Mutations in a nanobody modelled against a DUF1573 domain-containing protein

The starting design is a 114-residue nanobody (VHH) set against a DUF1573 domain-containing protein from Eubacteriales. All structures and binding outcomes here are computed predictions, and none has been tested experimentally.

Target sequence: MKKLASCGFTADDFQLLVSDMLFRNKSVMDALTKYQQTNASVCNSIAKAATTCGCIKINTSKQDYSKGNTLYEMANLSKTHIEGKLCDKCAEHLEKEMGSNLFYLTSLCSIFDINLYDIILKESKRIETLGYYTLR

Starting design: DVQLQESGGGLVQAGGSLRLSCAASGSILSFLLTGWWRQAPGKEREFVARILGRKGPELADSVKGRFTISIDSAENTLALQMNRLKPEDTAVYYCFALTDEEYWGQGTQVTVSS

This is the structural model for those sequences.
Amino acid sequence: MKKLASCGFTADDFQLLVSDMLFRNKSVMDALTKYQQTNASVCNSIAKAATTCGCIKINTSKQDYSKGNTLYEMANLSKTHIEGKLCDKCAEHLEKEMGSNLFYLTSLCSIFDINLYDIILKESKRIETLGYYTLR
Amino acid sequence: DVQLQESGGGLVQAGGSLRLSCAASGSILSFLLTGWWRQAPGKEREFVARILGRKGPELADSVKGRFTISIDSAENTLALQMNRLKPEDTAVYYCFALTDEEYWGQGTQVTVSS
């Protein structure tokens, strides 16, 4: 079946919208510092979901693959260290901060004449080719 | 939720004109993307015309120069003016809106006889 995407809204459309916001001659330093700032905001949103709201708990431990006999079994033994689910309010907030971070990443793409979709496609091909052998 | 209702379809002779209208329950000016898609029998739904954010209209190559898309903000409607219609324009025409979700109208039939 052919892809029934969101009927014409693409990564290129998103980048075009971002590029229109840059028409006001914003410095690459503004995009760069905002990219860093919004990354930190994403991290803070996750932390506050655990420390302020409490809808999730973060309980860490050493990953233990010793009982797995196959790569599939070893992947299933891996833990996220997250208990619970984000409540609707925390999920909405995290999504907003992730969107802002994507906006500024895409701003850098536009400043350097790099196409966002091409980045996604190239990385997808790397993932398919290298699989779990990449240092991710 | 956004509800979309198309109107203005019908039967027209080749070379004729039709104006499609789409009434929306939400403010059209707030939509990220709005436009018209069409589906002929046995074919996939295809792009006709759209307005992305506040950018100017974008039309498919097959309808450029013949079709015009516009928003009537006072009536909160999306319009598609179709001129010099051809038999290959025969299809069900769907109004589309994108907010945080995708919304489709139920479609209006346009039939162009030769």
């Amino acid at each position: 079946m052919k892809k029934l995407a969101s009927c014409g809204f693409t990564a290129d459309d998103f980048q075009l919208l971002v590029s229109d916001m840059l028409f006001r001659n914003k410095s690459v330093m503004d995009a760069l510092t905002k990219y860093q700032q919004t990354n930190a905001s994403v991290c803070n949103s996750i932390a506050k979901a655990a420390t302020t709201c409490g809808c999730i708990k973060i309980n860490t431990s050493k990953q233990d693959y010793s009982k797995g006999n196959t790569l599939y079994e070893m992947a299933n033994l891996s833990k996220t260290h997250i208990e619970g689910k984000l409540c609707d309010k925390c999920a909405e907030h995290l999504e907003k901060e992730m969107g802002s971070n994507l906006f500024y990443l895409t701003s850098l793409c536009s400043i350097f004449d790099i196409n966002l979709y091409d980045i996604i496609l190239k990385e997808s091909k790397r993932i398919e080719t290298l699989g779990y052998y990449t240092l991710r | 939720d956004v509800q979309l209702q198309e109107s203005g379809g019908g039967l027209v002779q080749a070379g004729g004109s039709l104006r499609l209208s789409c009434a929306a329950s939400g403010s059209i000016l707030s939509f990220l993307l709005t436009g018209w898609w069409r589906q002929a029998p046995g074919k996939e739904r295809e792009f006709v015309a759209r307005i992305l954010g506040r950018k100017g209209p974008e039309l498919a190559d097959s309808v450029k120069g013949r079709f015009t898309i516009s928003i009537d903000s006072a009536e909160n409607t999306l319009a598609l003016q179709m001129n010099r219609l051809k038999p290959e324009d025969t299809a069900v025409y769907y109004c589309f809106a994108l907010t945080d979700e995708e919304y489709w109208g139920q479609g209006t039939q346009v039939t162009v006889s030769s």

Numbering runs sequentially along each chain, not by an antibody scheme. The nanobody sits across a target loop (residues 4 to 9) and the adjoining helical surface. Binder L32 and L33 in CDR1 and L98 in CDR3 gather around target F9, while framework W37 lies against target C7 and G8. In CDR2, R50 hydrogen-bonds to the target G8 backbone and forms a salt bridge with target D13, L52 spans target F9, D13 and L17, and K55 rests on target L16 while pairing with target D20. In CDR3, F96 meets target C7, and E102 hydrogen-bonds to the target S6 backbone.

Each mutant is made from, and compared with, the current lead, which is initially the starting design. Mutations are always in the binder.

Mutant 1. Our model estimates that L32P diminishes binding. The original CDR1 leucine rests against the ring of target F9, and the mutant cannot be placed reliably on the target. Proline has less reach and constrains the backbone, so it may both weaken this hydrophobic contact and distort the loop.

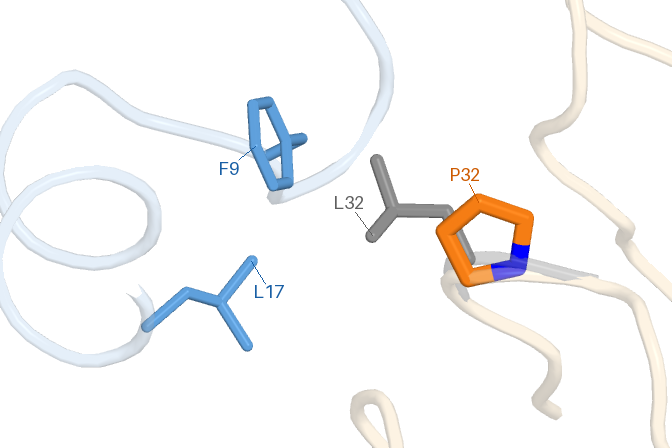
Overlay of L32P near target F9 and L17, with the old side chain in gray, the new one in orange and target residues in blue. The close-ups each come from a single predicted structure, whose polar contacts are dashed; the description keeps to bonds found in a majority of the models.

Mutant 2. L32D leaves the predicted hold on the target looser than that of the current lead. Again no dependable binding geometry emerges. Aspartate is short and charged, and is probably a poor substitute for leucine beside target F9, whose ring cannot compensate a carboxylate for lost water.

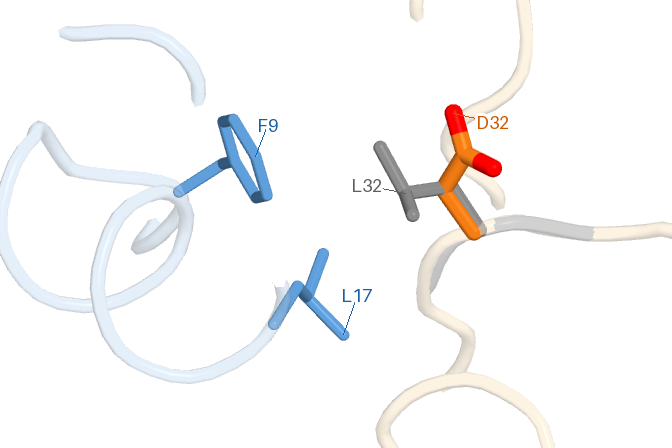
Overlay of L32D near target F9 and L17.

Mutant 3. If the binder acquires L33I, L52V, L98W and E102L, the complex is expected to be less stable. The three leucines all contact target F9, and their replacements change the branching or size around that ring. Leucine at 102 also cannot make a side-chain hydrogen bond to target S6. The mutant's placement is uncertain, and no single mutation can be blamed.

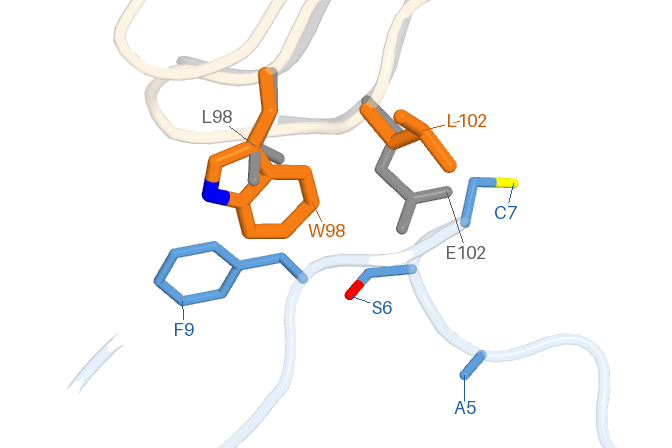
Overlay of E102L and L98W near target A5, S6, C7 and F9.

Mutant 4. For R50I with F96M, the computed result is a loss of binding relative to the current lead. Isoleucine can supply neither the hydrogen bond of R50 to target G8 nor its salt bridge with target D13, and methionine replaces the ring beside target C7 with a flexible chain. Either could contribute, but the model offers no trustworthy arrangement to inspect.

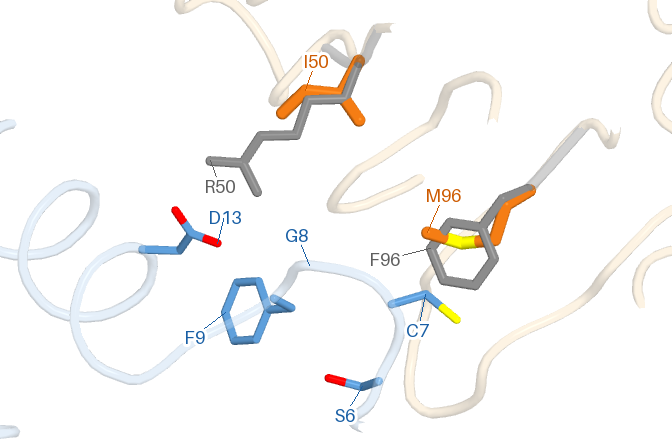
Overlay of R50I and F96M near target C7, G8, F9 and D13.

Mutant 5. Applied together, L32W and E102Q are predicted to be detrimental to binding. Tryptophan puts a much larger group beside target F9, while glutamine removes the charge next to target S6 but can still form hydrogen bonds. The complex is too uncertain to yield new contacts. Position 32 has already proved sensitive, which casts suspicion on the tryptophan without isolating it.

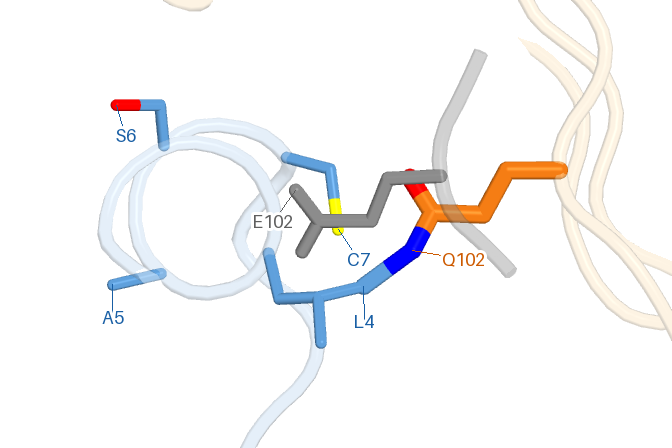
Close-up of E102Q near target L4, A5, S6 and C7.

Mutant 6. The model estimates that L32F, L52Y, K55Y and E102Q together reduce binding. Aromatic rings replace both leucines next to target F9 and the lysine that pairs with target D20, and the glutamate at target S6 again becomes neutral. Crowding and loss of the salt bridge are plausible causes, although the mutant has no well-defined position in which to check them.

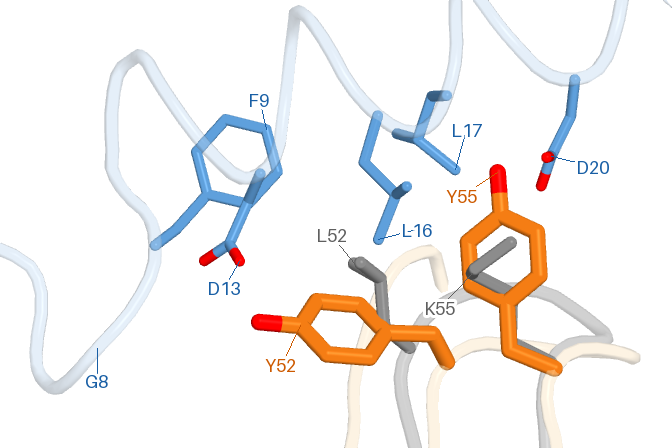
Overlay of K55Y and L52Y near target F9, D13, L16, L17 and D20.

Mutant 7. L33D with E102V loosens the binder's predicted hold. A charge replaces the leucine against target F9, and a nonpolar side chain replaces the hydrogen-bond partner of target S6. Both appear mismatched to their surroundings, but with no reliable model of this complex their effects cannot be separated.

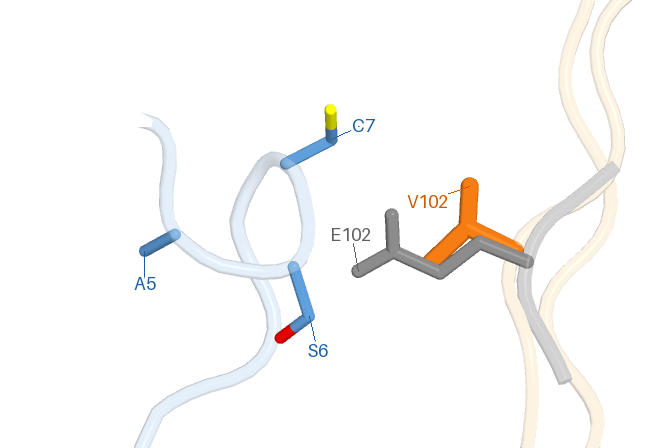
Overlay of E102V near target A5, S6 and C7.

Mutant 8. With L33G and F96L, the complex is expected to be less stable. Glycine removes a side chain that meets target F9, and leucine offers target C7 less surface than phenylalanine does. The mutant does not settle convincingly on the target, possibly because too little of the loop remains covered.

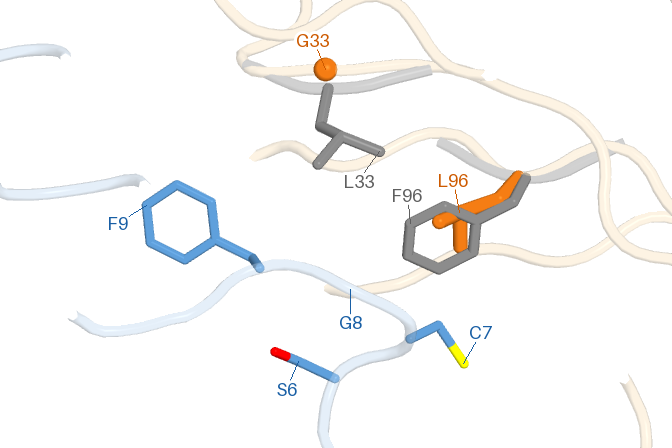
Overlay of F96L and L33G near target C7, G8 and F9.

Mutant 9. For R50K with D100L, the computed result is a gain in binding. Like arginine, K50 hydrogen-bonds to the target G8 backbone and pairs with target D13. In CDR3, D100 has no persistent contact, whereas L100 reaches target L4. Binder K55 also gains contact with target L17 and D20, and E102 with target A5. The added hydrophobic contact may help, but neither mutation is tested alone. Both are carried forward in the current lead.

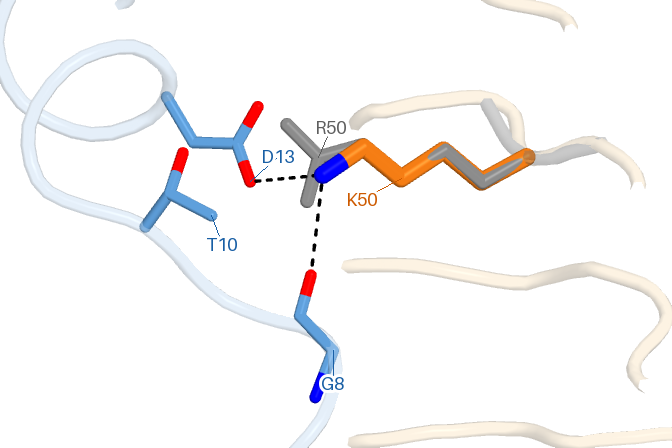
Overlay of R50K near target G8, T10 and D13.

Mutant 10. G56H is predicted to be beneficial for binding. This CDR2 glycine makes no lasting contact, whereas histidine lies against target L16 and hydrogen-bonds to target D20. Its ring offers both a flat face and polar nitrogens, which probably suits these neighboring hydrophobic and acidic residues. Elsewhere, binder L32 reaches target L17, L98 reaches target C7, and W37 hydrogen-bonds to the target C7 backbone, while the contacts just gained by K55 and E102 recede. G56H joins the current lead.

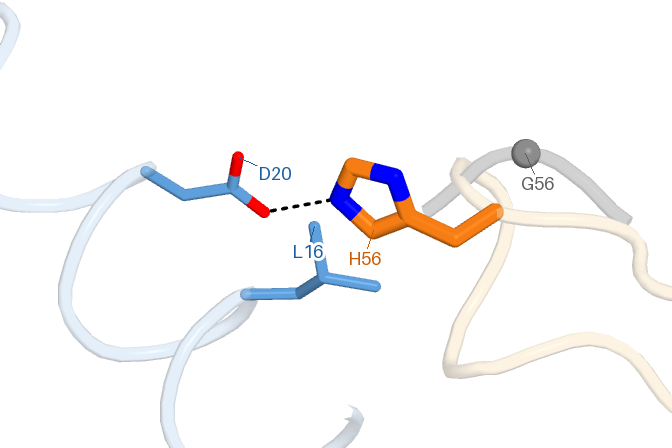
Overlay of G56H near target L16 and D20.

Mutant 11. Our model estimates that L52M with L98I weakens binding. M52 keeps target D13 and L17 and adds L16, but leaves F9. I98 trades target C7 and F9 for G8, which binder F96 now also touches. Binder L32 loses target L17, and W37 loses its hydrogen bond. Both replacements remain hydrophobic, so the likely problem is shape, as each withdraws from target F9.

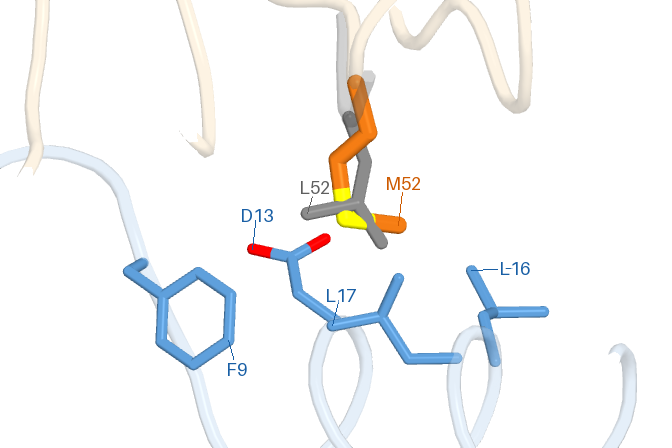
Close-up of L52M near target F9, D13, L16 and L17.

Mutant 12. L32I, L33I, K55I and E102D leave the modelled hold looser than that of the current lead. I32 and I33 still meet target F9, but position 32 loses target L17. I55, like the lysine in the lead, only grazes target D20. D102 retains the glutamate's hydrogen bonds to target S6 and C7 and adds contacts, including one with target A5. However, binder L52 loses target F9 and W37 loses its hydrogen bond. Poorer hydrophobic fit may outweigh the additions along the loop.

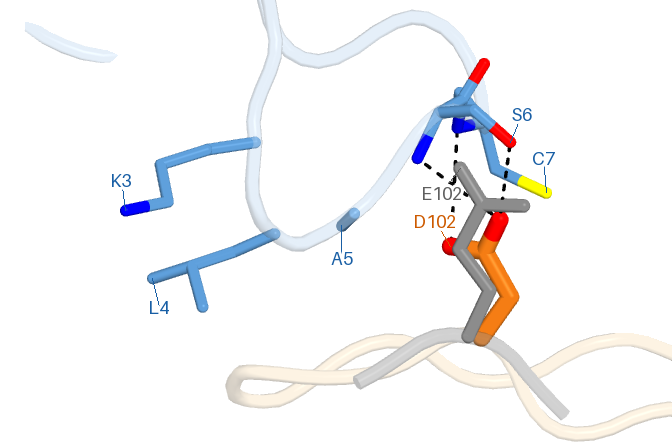
Close-up of E102D near target A5, S6 and C7.

Mutant 13. If the binder acquires L32V, L33R, F96D and L98I, the complex is expected to be much less stable. The binder shifts on the target. R33 leaves target F9 to bond with the G8 backbone and pair with D13, while binder K50 loses its own bond to target G8. D96 and W37 both lose target C7. V32 keeps target F9 but not L17, I98 keeps target F9 but exchanges C7 for G8, and L100 settles against target L4. The new salt bridge seems unable to offset the loss of aromatic cover over target C7.

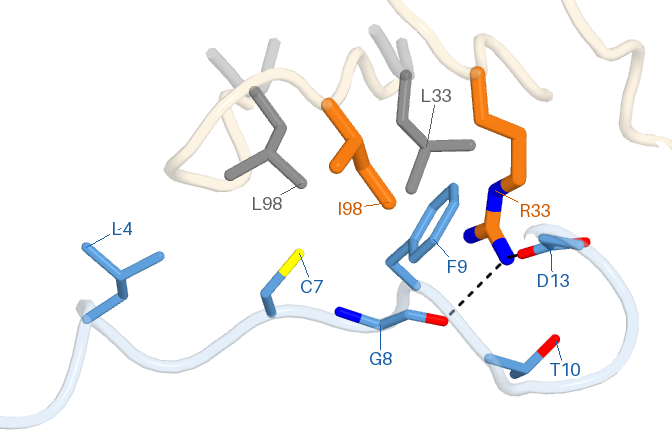
Close-up of L33R and L98I near target C7, G8, F9 and D13.

Mutant 14. For L33M with F96Y, computed binding is about level with the current lead. M33 contacts target G8 in place of F9. Y96 keeps a ring against target C7 and adds a hydrogen bond to its backbone, presumably through the hydroxyl. Binder L98 moves from target C7 to S6 and E102 gains target A5, but L32 loses target L17 and W37 loses its hydrogen bond. Gains and losses appear to cancel, and the lead is unchanged.

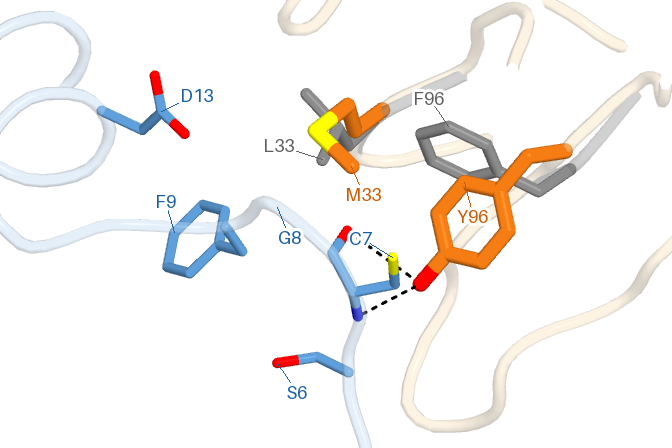
Close-up of L33M and F96Y near target C7, G8 and F9.

Mutant 15. Applied together, L33M, G53A, F96Y and E102Q are predicted to benefit binding. M33 and Y96 behave as in mutant 14, with the same changes at binder L32, W37 and L98. In CDR2, A53 brushes target L17, where glycine has no steady contact. Q102 lies along target A5 and S6 and keeps the hydrogen bond to the C7 backbone, though not the one to S6. Comparison with mutant 14 points to G53A, E102Q or both as the source of the gain. Alanine may stiffen CDR2, and a neutral amide may be easier to bury than a carboxylate. All four mutations enter the current lead.

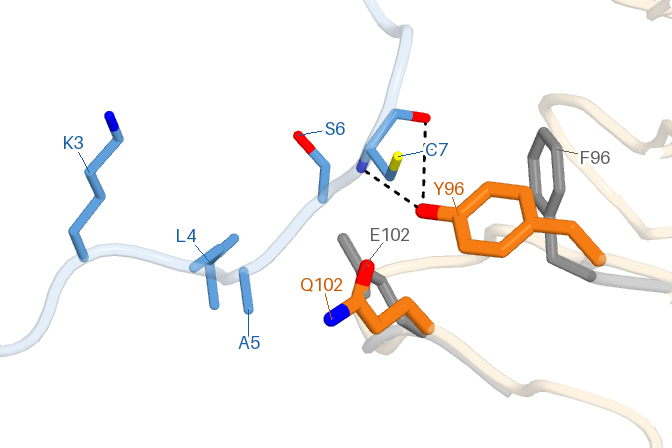
Close-up of E102Q and F96Y near target A5, S6 and C7.

Mutant 16. The model estimates that L32K sharply diminishes binding. Leucine still rests on target F9 in the current lead, and with lysine no credible placement is found. Since proline and aspartate also do poorly as single mutations, this site probably needs a well-fitting hydrophobic side chain and tolerates neither sign of charge.

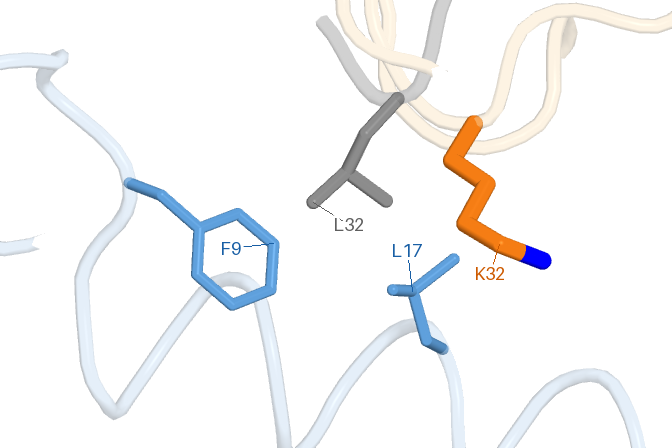
Close-up of L32K near target F9 and L17.

Mutant 17. L52K with L100F leaves the predicted hold far looser. In the current lead, L52 spans target F9, D13, L16 and L17, whereas L100 only skims target L4. The mutant's position is unresolved. A charge in the largely hydrophobic patch at 52 is the likelier cause, even with target D13 nearby, but the bulkier F100 cannot be excluded.

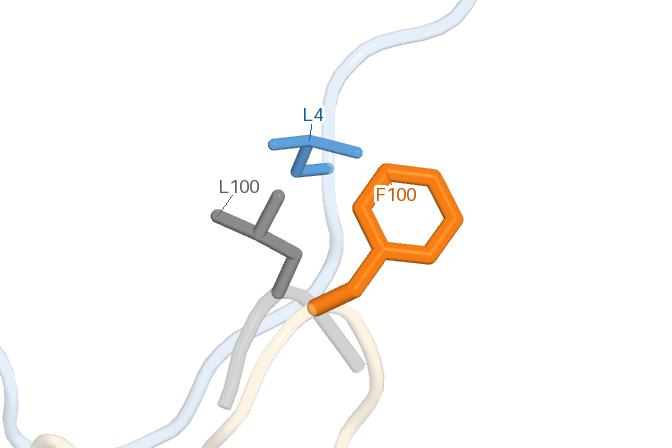
Overlay of L100F near target L4.

The best design overall is mutant 15, which carries L33M, R50K, G53A, G56H, F96Y, D100L and E102Q. It is predicted to bind far better than the starting design, with moderate confidence in the modelled interface.

Final design: DVQLQESGGGLVQAGGSLRLSCAASGSILSFLMTGWWRQAPGKEREFVAKILARKHPELADSVKGRFTISIDSAENTLALQMNRLKPEDTAVYYCYALTLEQYWGQGTQVTVSS

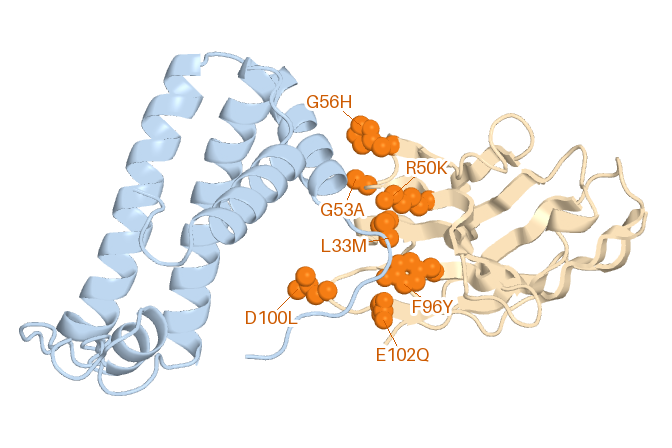
The whole final complex, with the target in pale blue, the binder in pale orange and side chains that differ from the start as orange spheres.

For this target, the predictions favor close hydrophobic packing around target F9, supplied by leucines at binder positions 32, 52 and 98. Every mutant that replaces one of them fares worse, although only position 32 is tested alone. Target C7 appears best covered by aromatic rings, from binder W37, Y96 and framework W104. The loop backbone is served by hydrogen bonds from binder K50, Y96 and Q102, with M33 lying against target G8.

On the helical surface, the predictions favor positive charges at binder 50 and 55, opposite target D13 and D20. Histidine at binder 56, which engages both target L16 and D20, is the one gain traced to a single mutation. A53 and L100 accompany gains but make only marginal contact. Binder E58 sits near the like charge of target D13, a possible liability that remains untested.

The predictions argue against charge or proline at binder 32 and, less directly, against charge at 33 or 52, changes of size or branching in the leucines at 32, 52 and 98, and loss of the ring at 96 or the positive charge at 50.